Reading an antibody interface with acylphosphatase

A tryptophan sits in a helix of our target, an acylphosphatase from Bacteroidota, at a site that also offers aliphatic side chains, acidic groups and a short loop. Our binder is an antibody Fv. All structures and outcomes here are computed rather than measured, with effects on binding judged from predicted complexes.

Target sequence: MKHLNIIITGKVQGVGFRETTKIIANQMMVTGFVRNEKDGSVYIEAEGENVFLEEFVNWCHEGPDRSRVENVAVSDGEVKNYRNFEILRK

Starting design: VH: QVQLVQSGAEVKKPGSSVKVSCKASGGTFRFYRYHWVRQAPGQGLEWMGGILPFFDTEDYNQRFKGRVTITADESTSTAYMELSSLRSEDTAVYYCARNLDFLTQTRRIAYWGQGTLVTVSS VL: DIVMTQTPLSLSVTPGQPASISCRSSQSLPVRSGRIRLHWYLQKPGQSPQLLIYFASKRASGVPDRFSGSGSGTDFTLKISRVEAEDVGVYYCMQDDQLPPTFGQGTKLEIK

The predicted pose of the binder on its target:
Amino acid sequence: MKHLNIIITGKVQGVGFRETTKIIANQMMVTGFVRNEKDGSVYIEAEGENVFLEEFVNWCHEGPDRSRVENVAVSDGEVKNYRNFEILRK
Amino acid sequence: QVQLVQSGAEVKKPGSSVKVSCKASGGTFRFYRYHWVRQAPGQGLEWMGGILPFFDTEDYNQRFKGRVTITADESTSTAYMELSSLRSEDTAVYYCARNLDFLTQTRRIAYWGQGTLVTVSS
Amino acid sequence: DIVMTQTPLSLSVTPGQPASISCRSSQSLPVRSGRIRLHWYLQKPGQSPQLLIYFASKRASGVPDRFSGSGSGTDFTLKISRVEAEDVGVYYCMQDDQLPPTFGQGTKLEIK
């Protein structure tokens, strides 16, 4: 069980990123949340087993249709034991 | 295990249409992008278009737009490609194929059907 | 459309010898999030194409390590360190950075 903080930059808001991220997370048994940031980025906290988190991060680099992902910044964080994967409005 | 099984070979007259089916197994059908790629005899590969059923989004090679229609039926896990106004130059093997990864824009086309020969002759 | 040009178009190799196939794009293929959307396929005689290399340099599952890919910008290379009889077929590069994705014209590899 690990916790990742993920910042995704590029053309990533208004393109179905958050909704698609929730589907991907559920398929990979990843918990946490995704939200849009005021600076135009997408912020994710993701928790799960290493192999699934690696696949999840790999997807973040590609992104959904209509998106253009330019960078994915990943850092480790303290496990918070999220129960689900949620889209947060903030 | 992923399998893509296509409908059988067809012989068509110029001006008619053909519809090729591609039944997919392995994975959740609607989450993958399906592609149609053709290969004329002794020639290379040419991408025709694709569909991602979950978003109901279709992309076409502009060379074929207006003549090609790509659809998907989630209830049967089957993708279709229909090519209209057939010409002798459309004689080719038509492949369906599936992306390696689900819900992505990247076209790493990893799984291929067996191909369907369509012959257009007068 | 981005035109992909392969050289050579035909290659005859003695078993155990190396082979190298070049692919050039008509436009630079950019790095996007650390990745270049260029892929290589092998079509063995009488078979459907199979994915060999993706993102310019990563081997697909089950592909032997004698296959390697490299390159950036407009110039990409597929190398086989020691050709085996099972490697015969036609090799295609493909860009998927812009619609429509486009293939090179193919390089036929034969055994001498």
């Amino acid at each position: 069980m690990k916790h990742l903080n993920i910042i995704i930059t590029g053309k990533v808001q208004g393109v179905g990123f958050r909704e698609t991220t929730k589907i991907i997370a559920n398929q990979m048994m990843v918990t946490g949340f995704v939200r849009n940031e005021k600076d135009g980025s997408v912020y994710i906290e993701a928790e799960g087993e290493n192999v699934f988190l690696e696949e999840f991060v790999n997807w973040c680099h590609e992104g959904p249709d209509r998106s253009r992902v330019e960078n994915v910044a990943v850092s480790d964080g303290e496990v918070k034991n999220y129960r689900n994967f949620e889209i947060l409005r903030k | 295990q992923v399998q893509l099984v296509q409908s059988g070979a067809e012989v068509k007259k110029p001006g008619s249409s053909v519809k090729v089916s591609c039944k997919a197994s392995g994975g959740t059908f609607r989450f993958y992008r399906y592609h149609w790629v053709r290969q004329a005899p002794g020639q290379g590969l040419e991408w025709m278009g694709g569909i991602l059923p979950f978003f109901d989004t279709e992309d076409y090679n502009q060379r074929f737009k207006g003549r090609v229609t790509i659809t998907a039926d989630e209830s049967t896990s089957t993708a279709y490609m229909e090519l209209s106004s057939l010409r002798s130059e459309d004689t080719a093997v038509y492949y369906c194929a599936r992306n390696l990864d689900f819900l992505t824009q990247t076209r790493r086309i990893a799984y291929w059907g067996q191909g369907t020969l369509v012959t257009v002759s007068s | 459309d981005i035109v992909m040009t392969q050289t050579p178009l035909s290659l005859s190799v003695t078993p155990g010898q190396p082979a190298s196939i070049s692919c050039r794009s008509s436009q630079s293929l950019p790095v996007r999030s650390g990745r270049i959307r260029l892929h290589w396929y092998l079509q063995k005689p009488g078979q459907s194409p199979q994915l060999l290399i993706y993102f310019a340099s990563k081997r697909a599952s089950g592909v032997p390590d004698r296959f390697s890919g490299s390159g950036s910008g407009t110039d990409f290379t597929l190398k086989i360190s020691r050709v085996e009889a099972e490697d015969v077929g036609v090799y295609y590069c493909m860009q998927d950075d812009q619609l429509p994705p486009t293939f090179g014209q193919g390089t036929k590899l034969e055994i001498k």

Numbering is sequential along each chain. Binder residues are marked heavy or light, and numbered residues without either mark, such as that tryptophan, Trp59, belong to the target. Each trial mutates the best design so far, called the parent, and is compared with it.

Q: Can heavy L103F/R108Q be regarded as beneficial for predicted engagement of the target?

A: No, it is detrimental. In the parent's CDR-H3, heavy Leu103 rests against Thr20, Ile23 and Ile24 and hydrogen-bonds through its backbone to Trp59, while heavy Arg108 forms a salt bridge with Glu62. The variant cannot be placed reliably, so added bulk and lost charge are only possible causes.

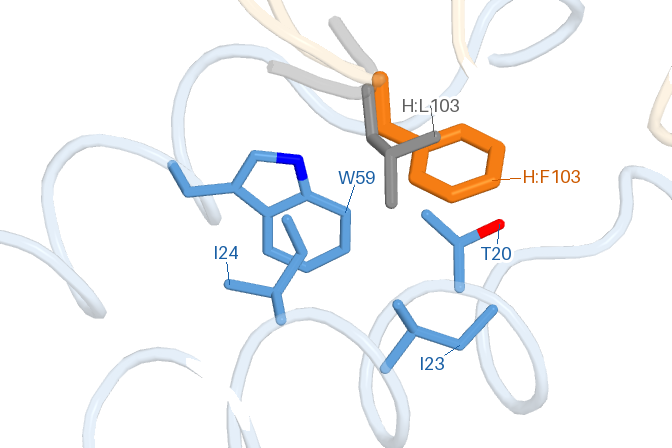
Heavy L103F is shown with the old side chain in gray, the new in orange, and target Thr20, Ile23, Ile24 and Trp59 in blue. Here and below, any dashes link polar atoms that lie close in one sampled model; only those that persist from model to model count as bonds in the text.

Q: Is predicted binding preserved, improved or reduced following light R32Q/R35I?

A: Preserved, and the parent stays. In CDR-L1, light Gln32 replaces a like-charge encounter with Arg68 by a hydrogen bond. Light Ile35 gives up arginine's hydrogen bonds to Asn58 and His61, lying against His61 and Glu62. A gain and a loss may cancel.

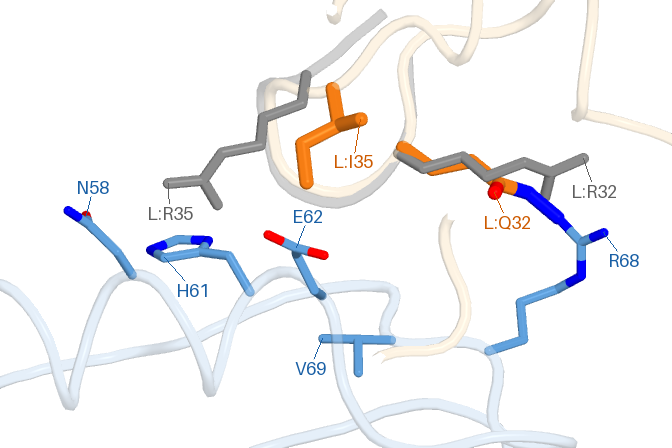
Light R32Q/R35I is shown with target Asn58, His61, Glu62 and Arg68.

Q: After heavy L103V/Q105M, does predicted binding go down?

A: Yes, it goes down. Heavy Gln105 hydrogen-bonds to the backbone of Glu62, Pro64 and Ser67, and to the Ser67 side chain. Methionine lacks the amide for this, and valine has less reach than leucine. Either could matter, but there is no trustworthy model of the new contacts.

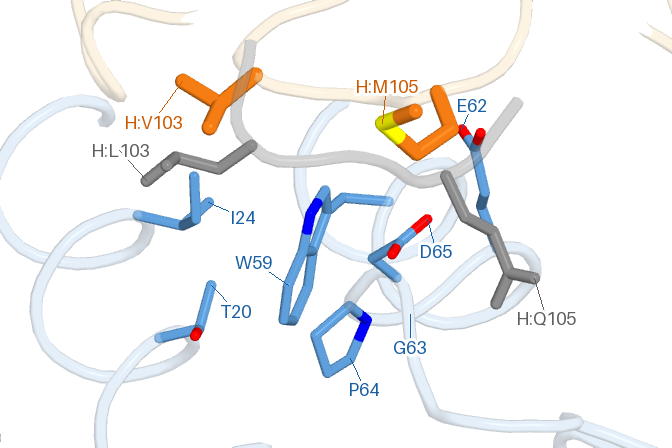
Heavy L103V/Q105M appears with target Thr20, Ile24, Trp59 and Glu62 through Asp65.

Q: Can you tell whether heavy R33Y with light R35H improves or worsens predicted binding?

A: It worsens it greatly. Heavy Arg33 in CDR-H1 pairs with Asp65, and light Arg35 bonds to Asn58 and His61. Largely uncharged rings probably substitute poorly for these long, positive side chains, although the variant's placement is uncertain.

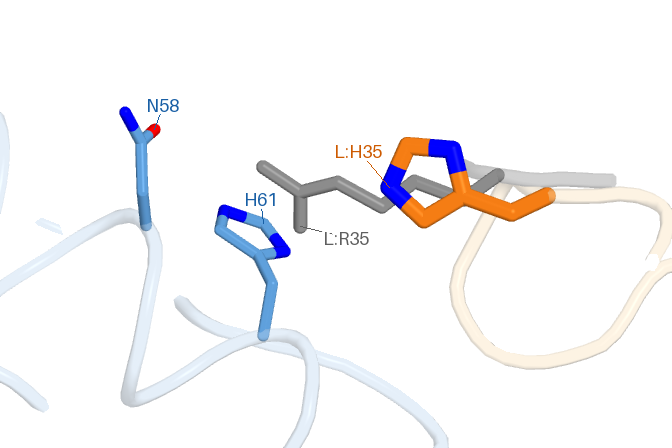
Light R35H is drawn with target Asn58 and His61.

Q: Is light S33N/F55L expected to benefit engagement of the target?

A: Yes, greatly, and this becomes the parent. Light Asn33 still touches His61 but loses serine's hydrogen bonds there and its contact with Val69. Light Phe55 in CDR-L2 only grazed Glu62, and the leucine has no lasting contact. Elsewhere, heavy Phe55 meets Pro64, light Arg35 shifts from His61 toward Asn58, and light Arg32 leaves Arg68. Relieved repulsion may help, but the contacts do not readily explain so large a gain.

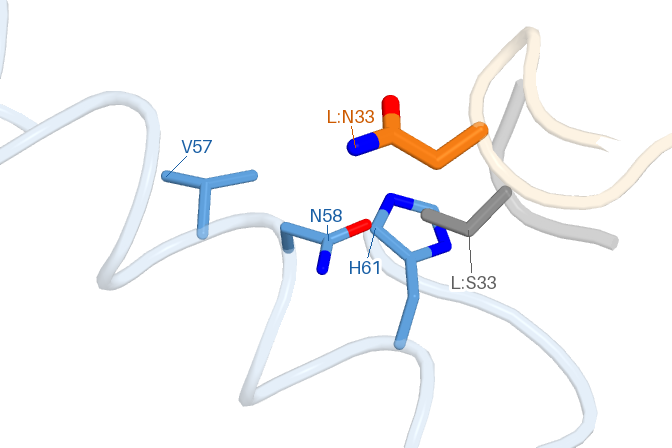
Light S33N is shown with target Val57, Asn58 and His61, the old binder laid onto the new pose.

Q: Is modelled binding preserved, improved or reduced following heavy T57I/F102M?

A: Improved, and both mutations carry forward. Heavy Ile57 in CDR-H2 leans on Asp65, where threonine made a hydrogen bond. Heavy Met102 keeps phenylalanine's contacts with Ile24 and Gln27. A flexible chain may fit this helix better than a rigid ring, though neither mutation can be credited separately.

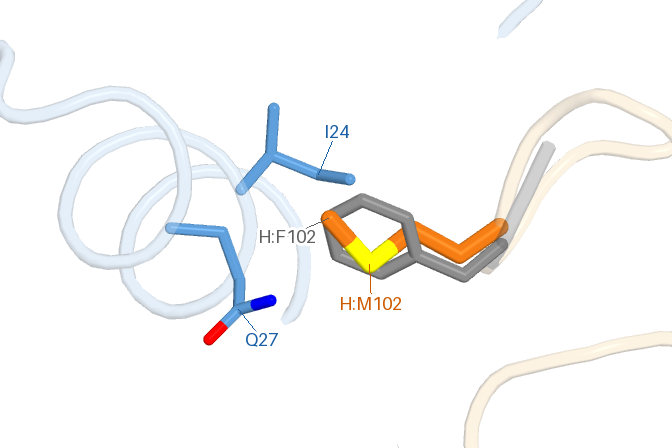
Heavy F102M appears beside target Ile24 and Gln27.

Q: After heavy F31L with light N33S, does computed binding go down?

A: No, it goes up, giving us a new parent. Heavy Leu31 in CDR-H1 touches Gln27, whereas phenylalanine touched Ile23. Light Ser33 returns, bonding to His61 through backbone and side chain while dropping asparagine's bond to Val69 and contact with Glu70. Light Arg32 again approaches Arg68, so neither avoiding that repulsion nor having the asparagine seems essential.

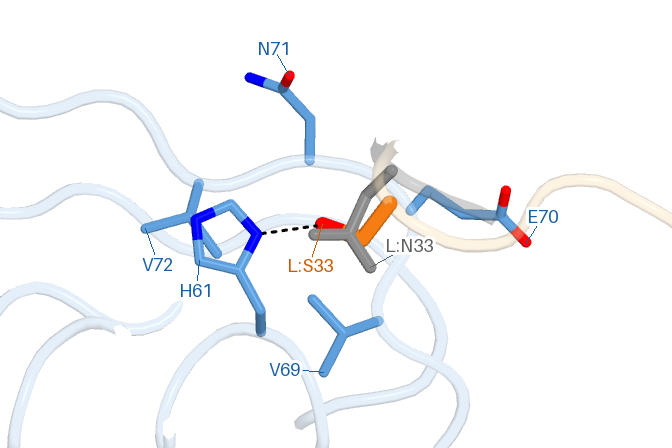
Light N33S is drawn with target His61, Val69 and Glu70.

Q: Would you expect heavy F55R/R107K to improve or worsen binding?

A: It is predicted to worsen it. Heavy Phe55 only brushes Thr20, and its replacement merely skims Gly16, Glu19 and Thr20. Heavy Lys107 loses arginine's faint contact with Asp65. Such marginal contacts leave the decline unexplained.

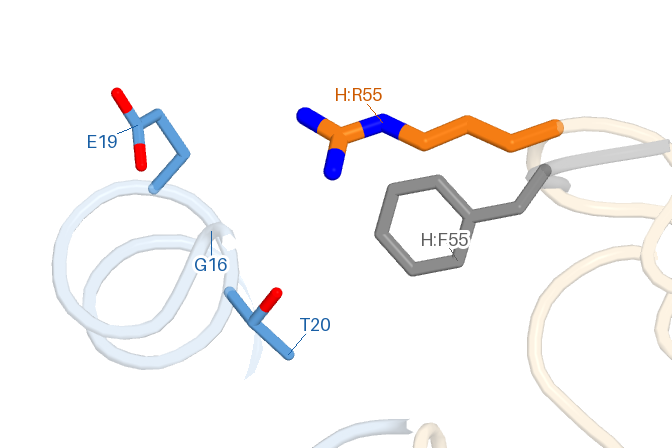
Heavy F55R is shown with target Gly16, Glu19 and Thr20.

Q: Can heavy M102L with light R35L be regarded as beneficial for modelled binding?

A: No, it is strongly detrimental. Heavy Leu102 touches Ile24 and Gln27 but lacks the backbone hydrogen bond to Trp59 that methionine makes in this parent. Light Leu35 stays against His61 without bonding to it or Asn58. These lost bonds plausibly matter, although the earlier neutral trial containing light R35I cautions against blaming the light chain alone.

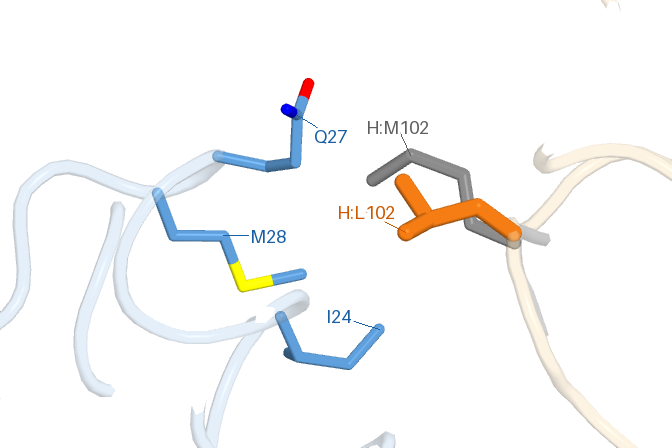
Heavy M102L appears with target Ile24, Gln27 and Met28.

Q: Following heavy L31G with light R35S, is predicted binding preserved, improved or reduced?

A: Sharply reduced. Heavy Gly31 has no side chain to lay against Gln27, and light Ser35 seems too short to reach Asn58 or His61. Neither keeps a stable hold on the target, so both chains give something up.

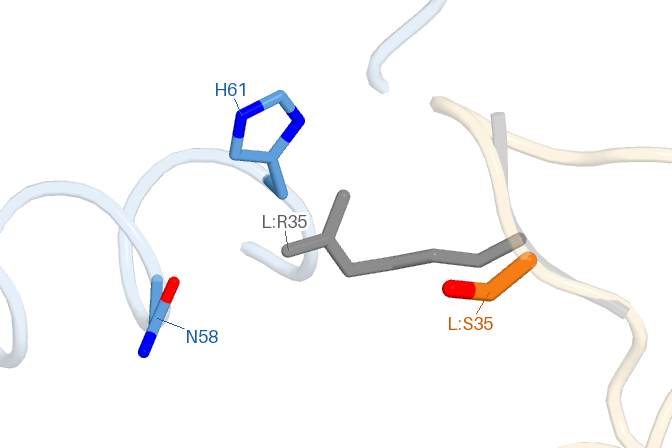
Light R35S is drawn with target Asn58 and His61.

Q: Does predicted binding fall after heavy M102I/T104K?

A: Yes, steeply. Heavy Ile102 contacts Ile24 and Gln27 but loses the backbone bond to Trp59. Heavy Lys104 lies against Trp59 and Glu62, forfeiting threonine's hydrogen bond to Glu62 without forming a salt bridge. Heavy Leu103 also loses Ile24, and heavy Gln105 its backbone bond to Gly63, suggesting that the disturbance spreads along CDR-H3.

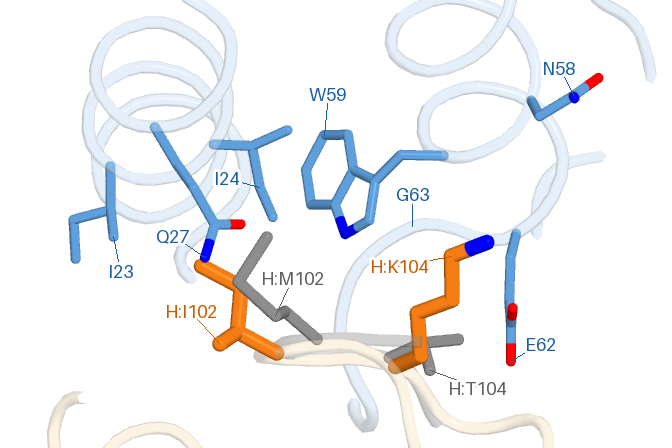
Heavy M102I/T104K is shown with target Ile24, Gln27, Trp59, Glu62 and Gly63.

Q: Does heavy F54V/I57R improve or worsen computed binding?

A: It worsens it. Heavy Arg57 gains a salt bridge with Asp65 but also approaches the positive Arg66. Heavy Val54 loses the contact that phenylalanine made with Ile23. Repulsion and lost hydrophobic packing may together outweigh the new charge pair.

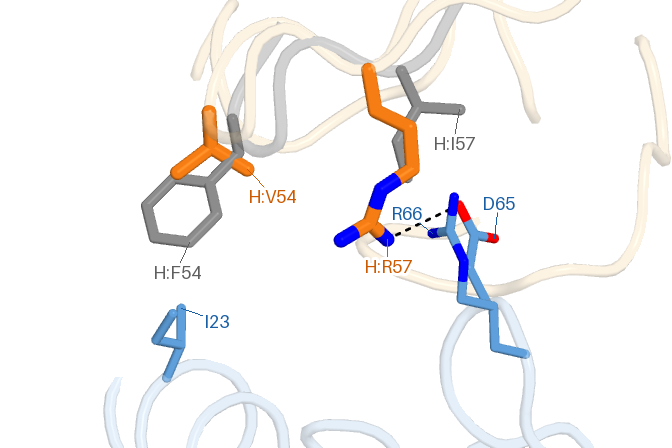
Heavy F54V/I57R appears with target Ile23, Asp65 and Arg66.

Q: Is heavy L31F/L103V beneficial for predicted engagement?

A: No, it is highly detrimental. Heavy Val103 retains Thr20, Ile24 and the backbone bond to Trp59 but no longer reaches Ile23. Heavy Phe31 touches Ile23 as well as Gln27. Covering Ile23 from another loop may be no substitute for leucine's fit, though the ring could carry its own cost.

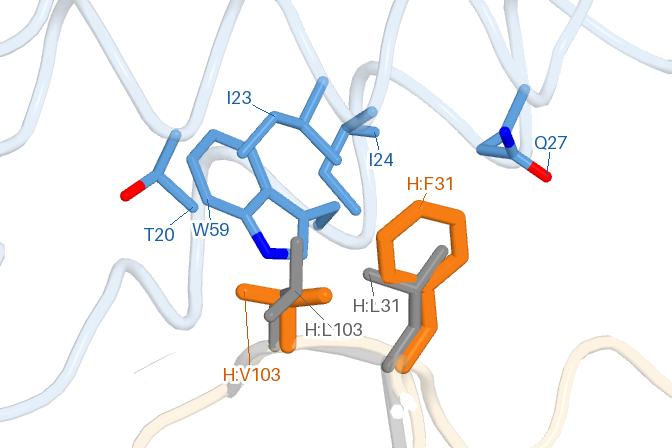
Heavy L31F/L103V is drawn with target Thr20, Ile23, Ile24, Gln27 and Trp59.

Q: Is binding expected to be preserved, improved or reduced following heavy M102H/T104N?

A: Greatly reduced. Heavy His102 keeps methionine's contacts and adds Ile24, while heavy Asn104 touches Glu62 without threonine's hydrogen bond. That missing bond is one likely cost, and pressing a polar ring against an aliphatic side chain may be another.

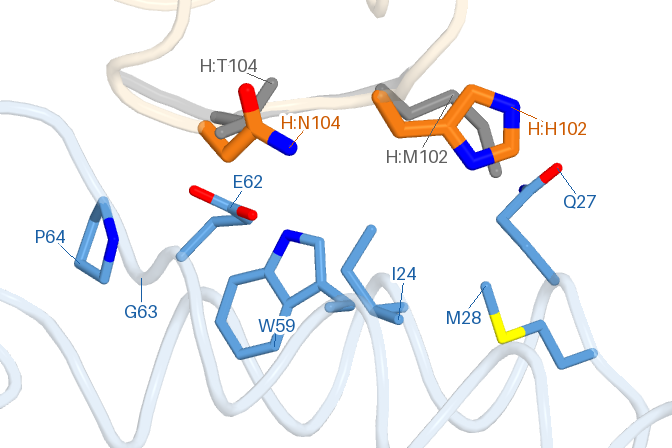
Heavy M102H/T104N is shown with target Ile24, Gln27, Trp59 and Glu62.

Q: After heavy Q105S/R108D, does modelled binding go down?

A: Yes, a long way. Heavy Ser105 keeps the bonds to the backbone of Glu62 and Gly63 but loses those to Pro64 and Ser67. Heavy Asp108 puts a negative charge beside Glu62 in place of a salt bridge. Heavy Arg107 now pairs with Asp65, apparently too little to compensate.

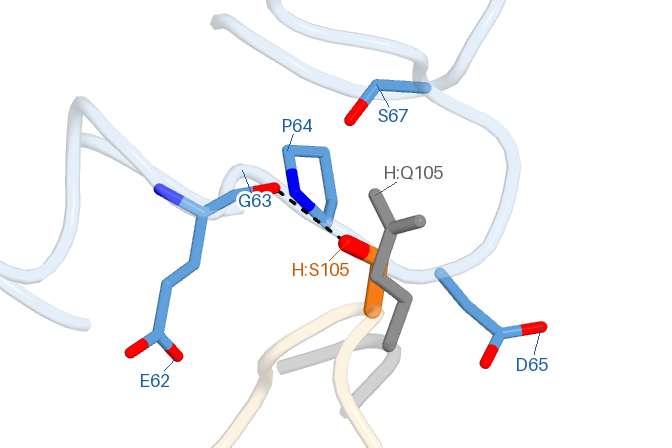
Heavy Q105S appears with target Glu62, Gly63, Pro64, Asp65 and Ser67.

Q: Can you tell whether heavy D101N/L103F improves or worsens predicted binding?

A: It worsens it. Heavy Asn101 removes a negative charge near Glu62, bonds to Glu55 and touches Asn58. But heavy Phe103 sits against Ile24, Gln27 and Met28, abandoning Thr20, Ile23 and the bond to Trp59, and heavy Ile57 leaves Asp65. The binder seems to shift, perhaps to accommodate the ring.

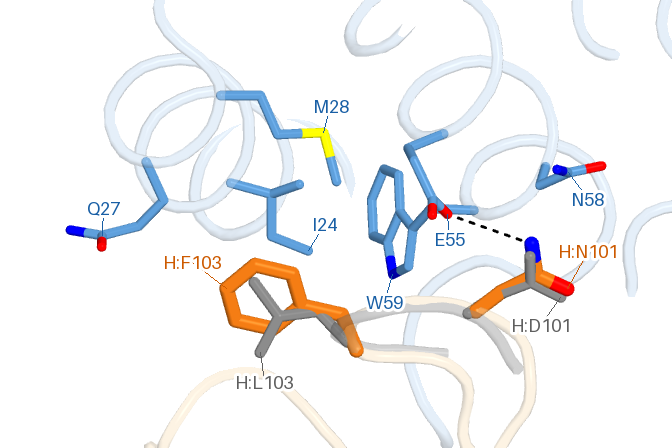
Heavy D101N/L103F is shown with target Ile24, Gln27, Met28, Glu55 and Asn58, the old binder laid onto the new pose.

Q: Can heavy L103R/R108S be expected to benefit engagement?

A: No, it is severely detrimental. No dependable arrangement of the complex emerges. Reasoning from the parent, we would be putting a charge where leucine meets Ile23 and Ile24 while removing the salt bridge to Glu62, and both changes are plausibly costly.

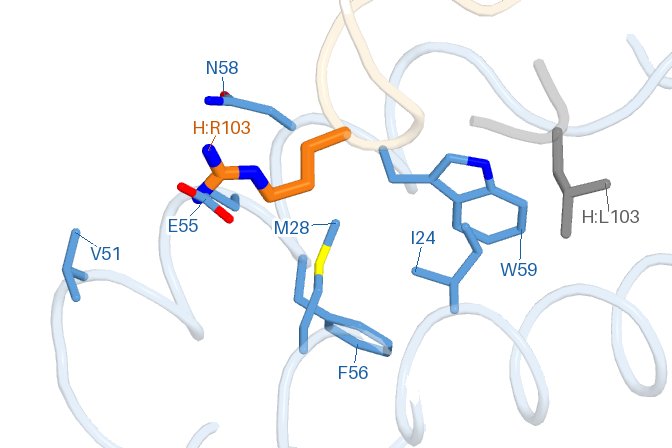
Heavy L103R is drawn with target Ile24, Met28, Glu55 and Trp59, the variant laid onto the earlier design's pose.

Q: Is predicted binding preserved, improved or reduced following heavy L103F with light S33L?

A: Much reduced. Heavy Phe103 contacts Thr20, Ile23, Ile24 and Trp59, yet its backbone bond to Trp59 is gone. Light Leu33 touches His61 and Val69 without serine's hydrogen bonds, and heavy Gln105 loses its bonds to Glu62 and Gly63. Extra bulk seems to come at the expense of polar fit.

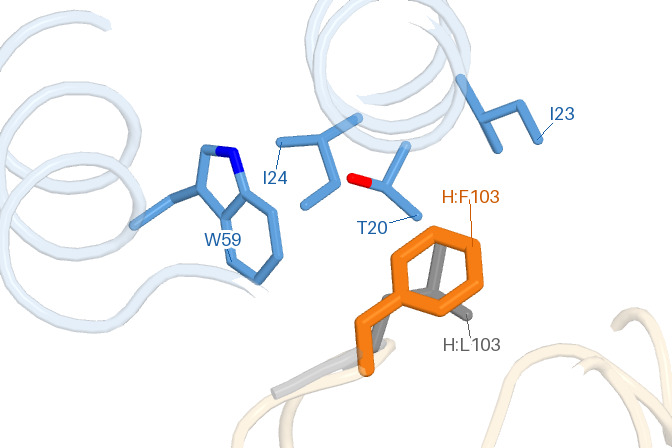
Heavy L103F appears with target Thr20, Ile23, Ile24 and Trp59.

The best design of the series carries heavy F31L/T57I/F102M and light F55L, with light Ser33 as it began. Its interface is modelled with confidence, and its predicted binding ranks far above the start.

Final design: VH: QVQLVQSGAEVKKPGSSVKVSCKASGGTFRLYRYHWVRQAPGQGLEWMGGILPFFDIEDYNQRFKGRVTITADESTSTAYMELSSLRSEDTAVYYCARNLDMLTQTRRIAYWGQGTLVTVSS VL: DIVMTQTPLSLSVTPGQPASISCRSSQSLPVRSGRIRLHWYLQKPGQSPQLLIYLASKRASGVPDRFSGSGSGTDFTLKISRVEAEDVGVYYCMQDDQLPPTFGQGTKLEIK

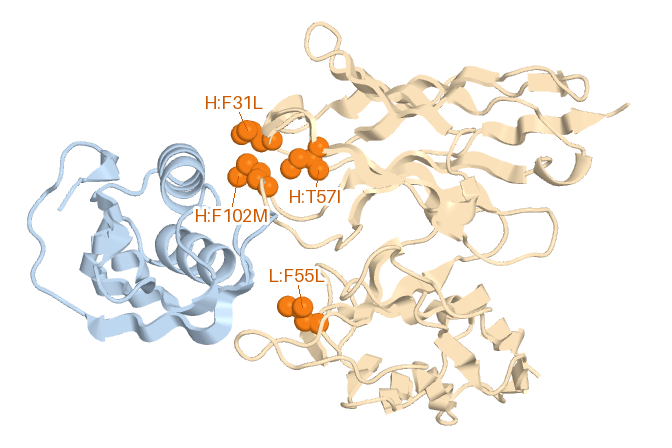
The whole final complex shows the target in pale blue, the binder in pale orange, and side chains that differ from the start as orange spheres.

So what does this target want? Because the mutations come in pairs, our preferences for single positions are inferences. The predictions favor a CDR-H3 that joins hydrophobic packing to precise hydrogen bonding. Heavy Met102 and heavy Leu103 cover the helix bearing Thr20, Ile23, Ile24 and Gln27 while their backbones bond to Trp59. Glu62 is served by the small hydroxyl side chain of heavy Thr104 and the positive charge of heavy Arg108, and the long amide of heavy Gln105 reaches along the adjoining loop.

Around that core, the predictions favor heavy Leu31 against Gln27, aromatic heavy Phe54 against Ile23, and positive heavy Arg33 with aliphatic heavy Ile57 at Asp65. Light Ser33 and light Arg35 supply hydrogen bonds around His61, though alternatives there are sometimes tolerated. Light Leu55 belongs to the favored design without a contact to explain its place.

The predictions discourage making heavy Leu103 smaller, aromatic or charged, shortening side chains that reach the target, and removing the partners of Glu62. An added contact or salt bridge does not ensure better predicted binding when the existing fit is lost to make it.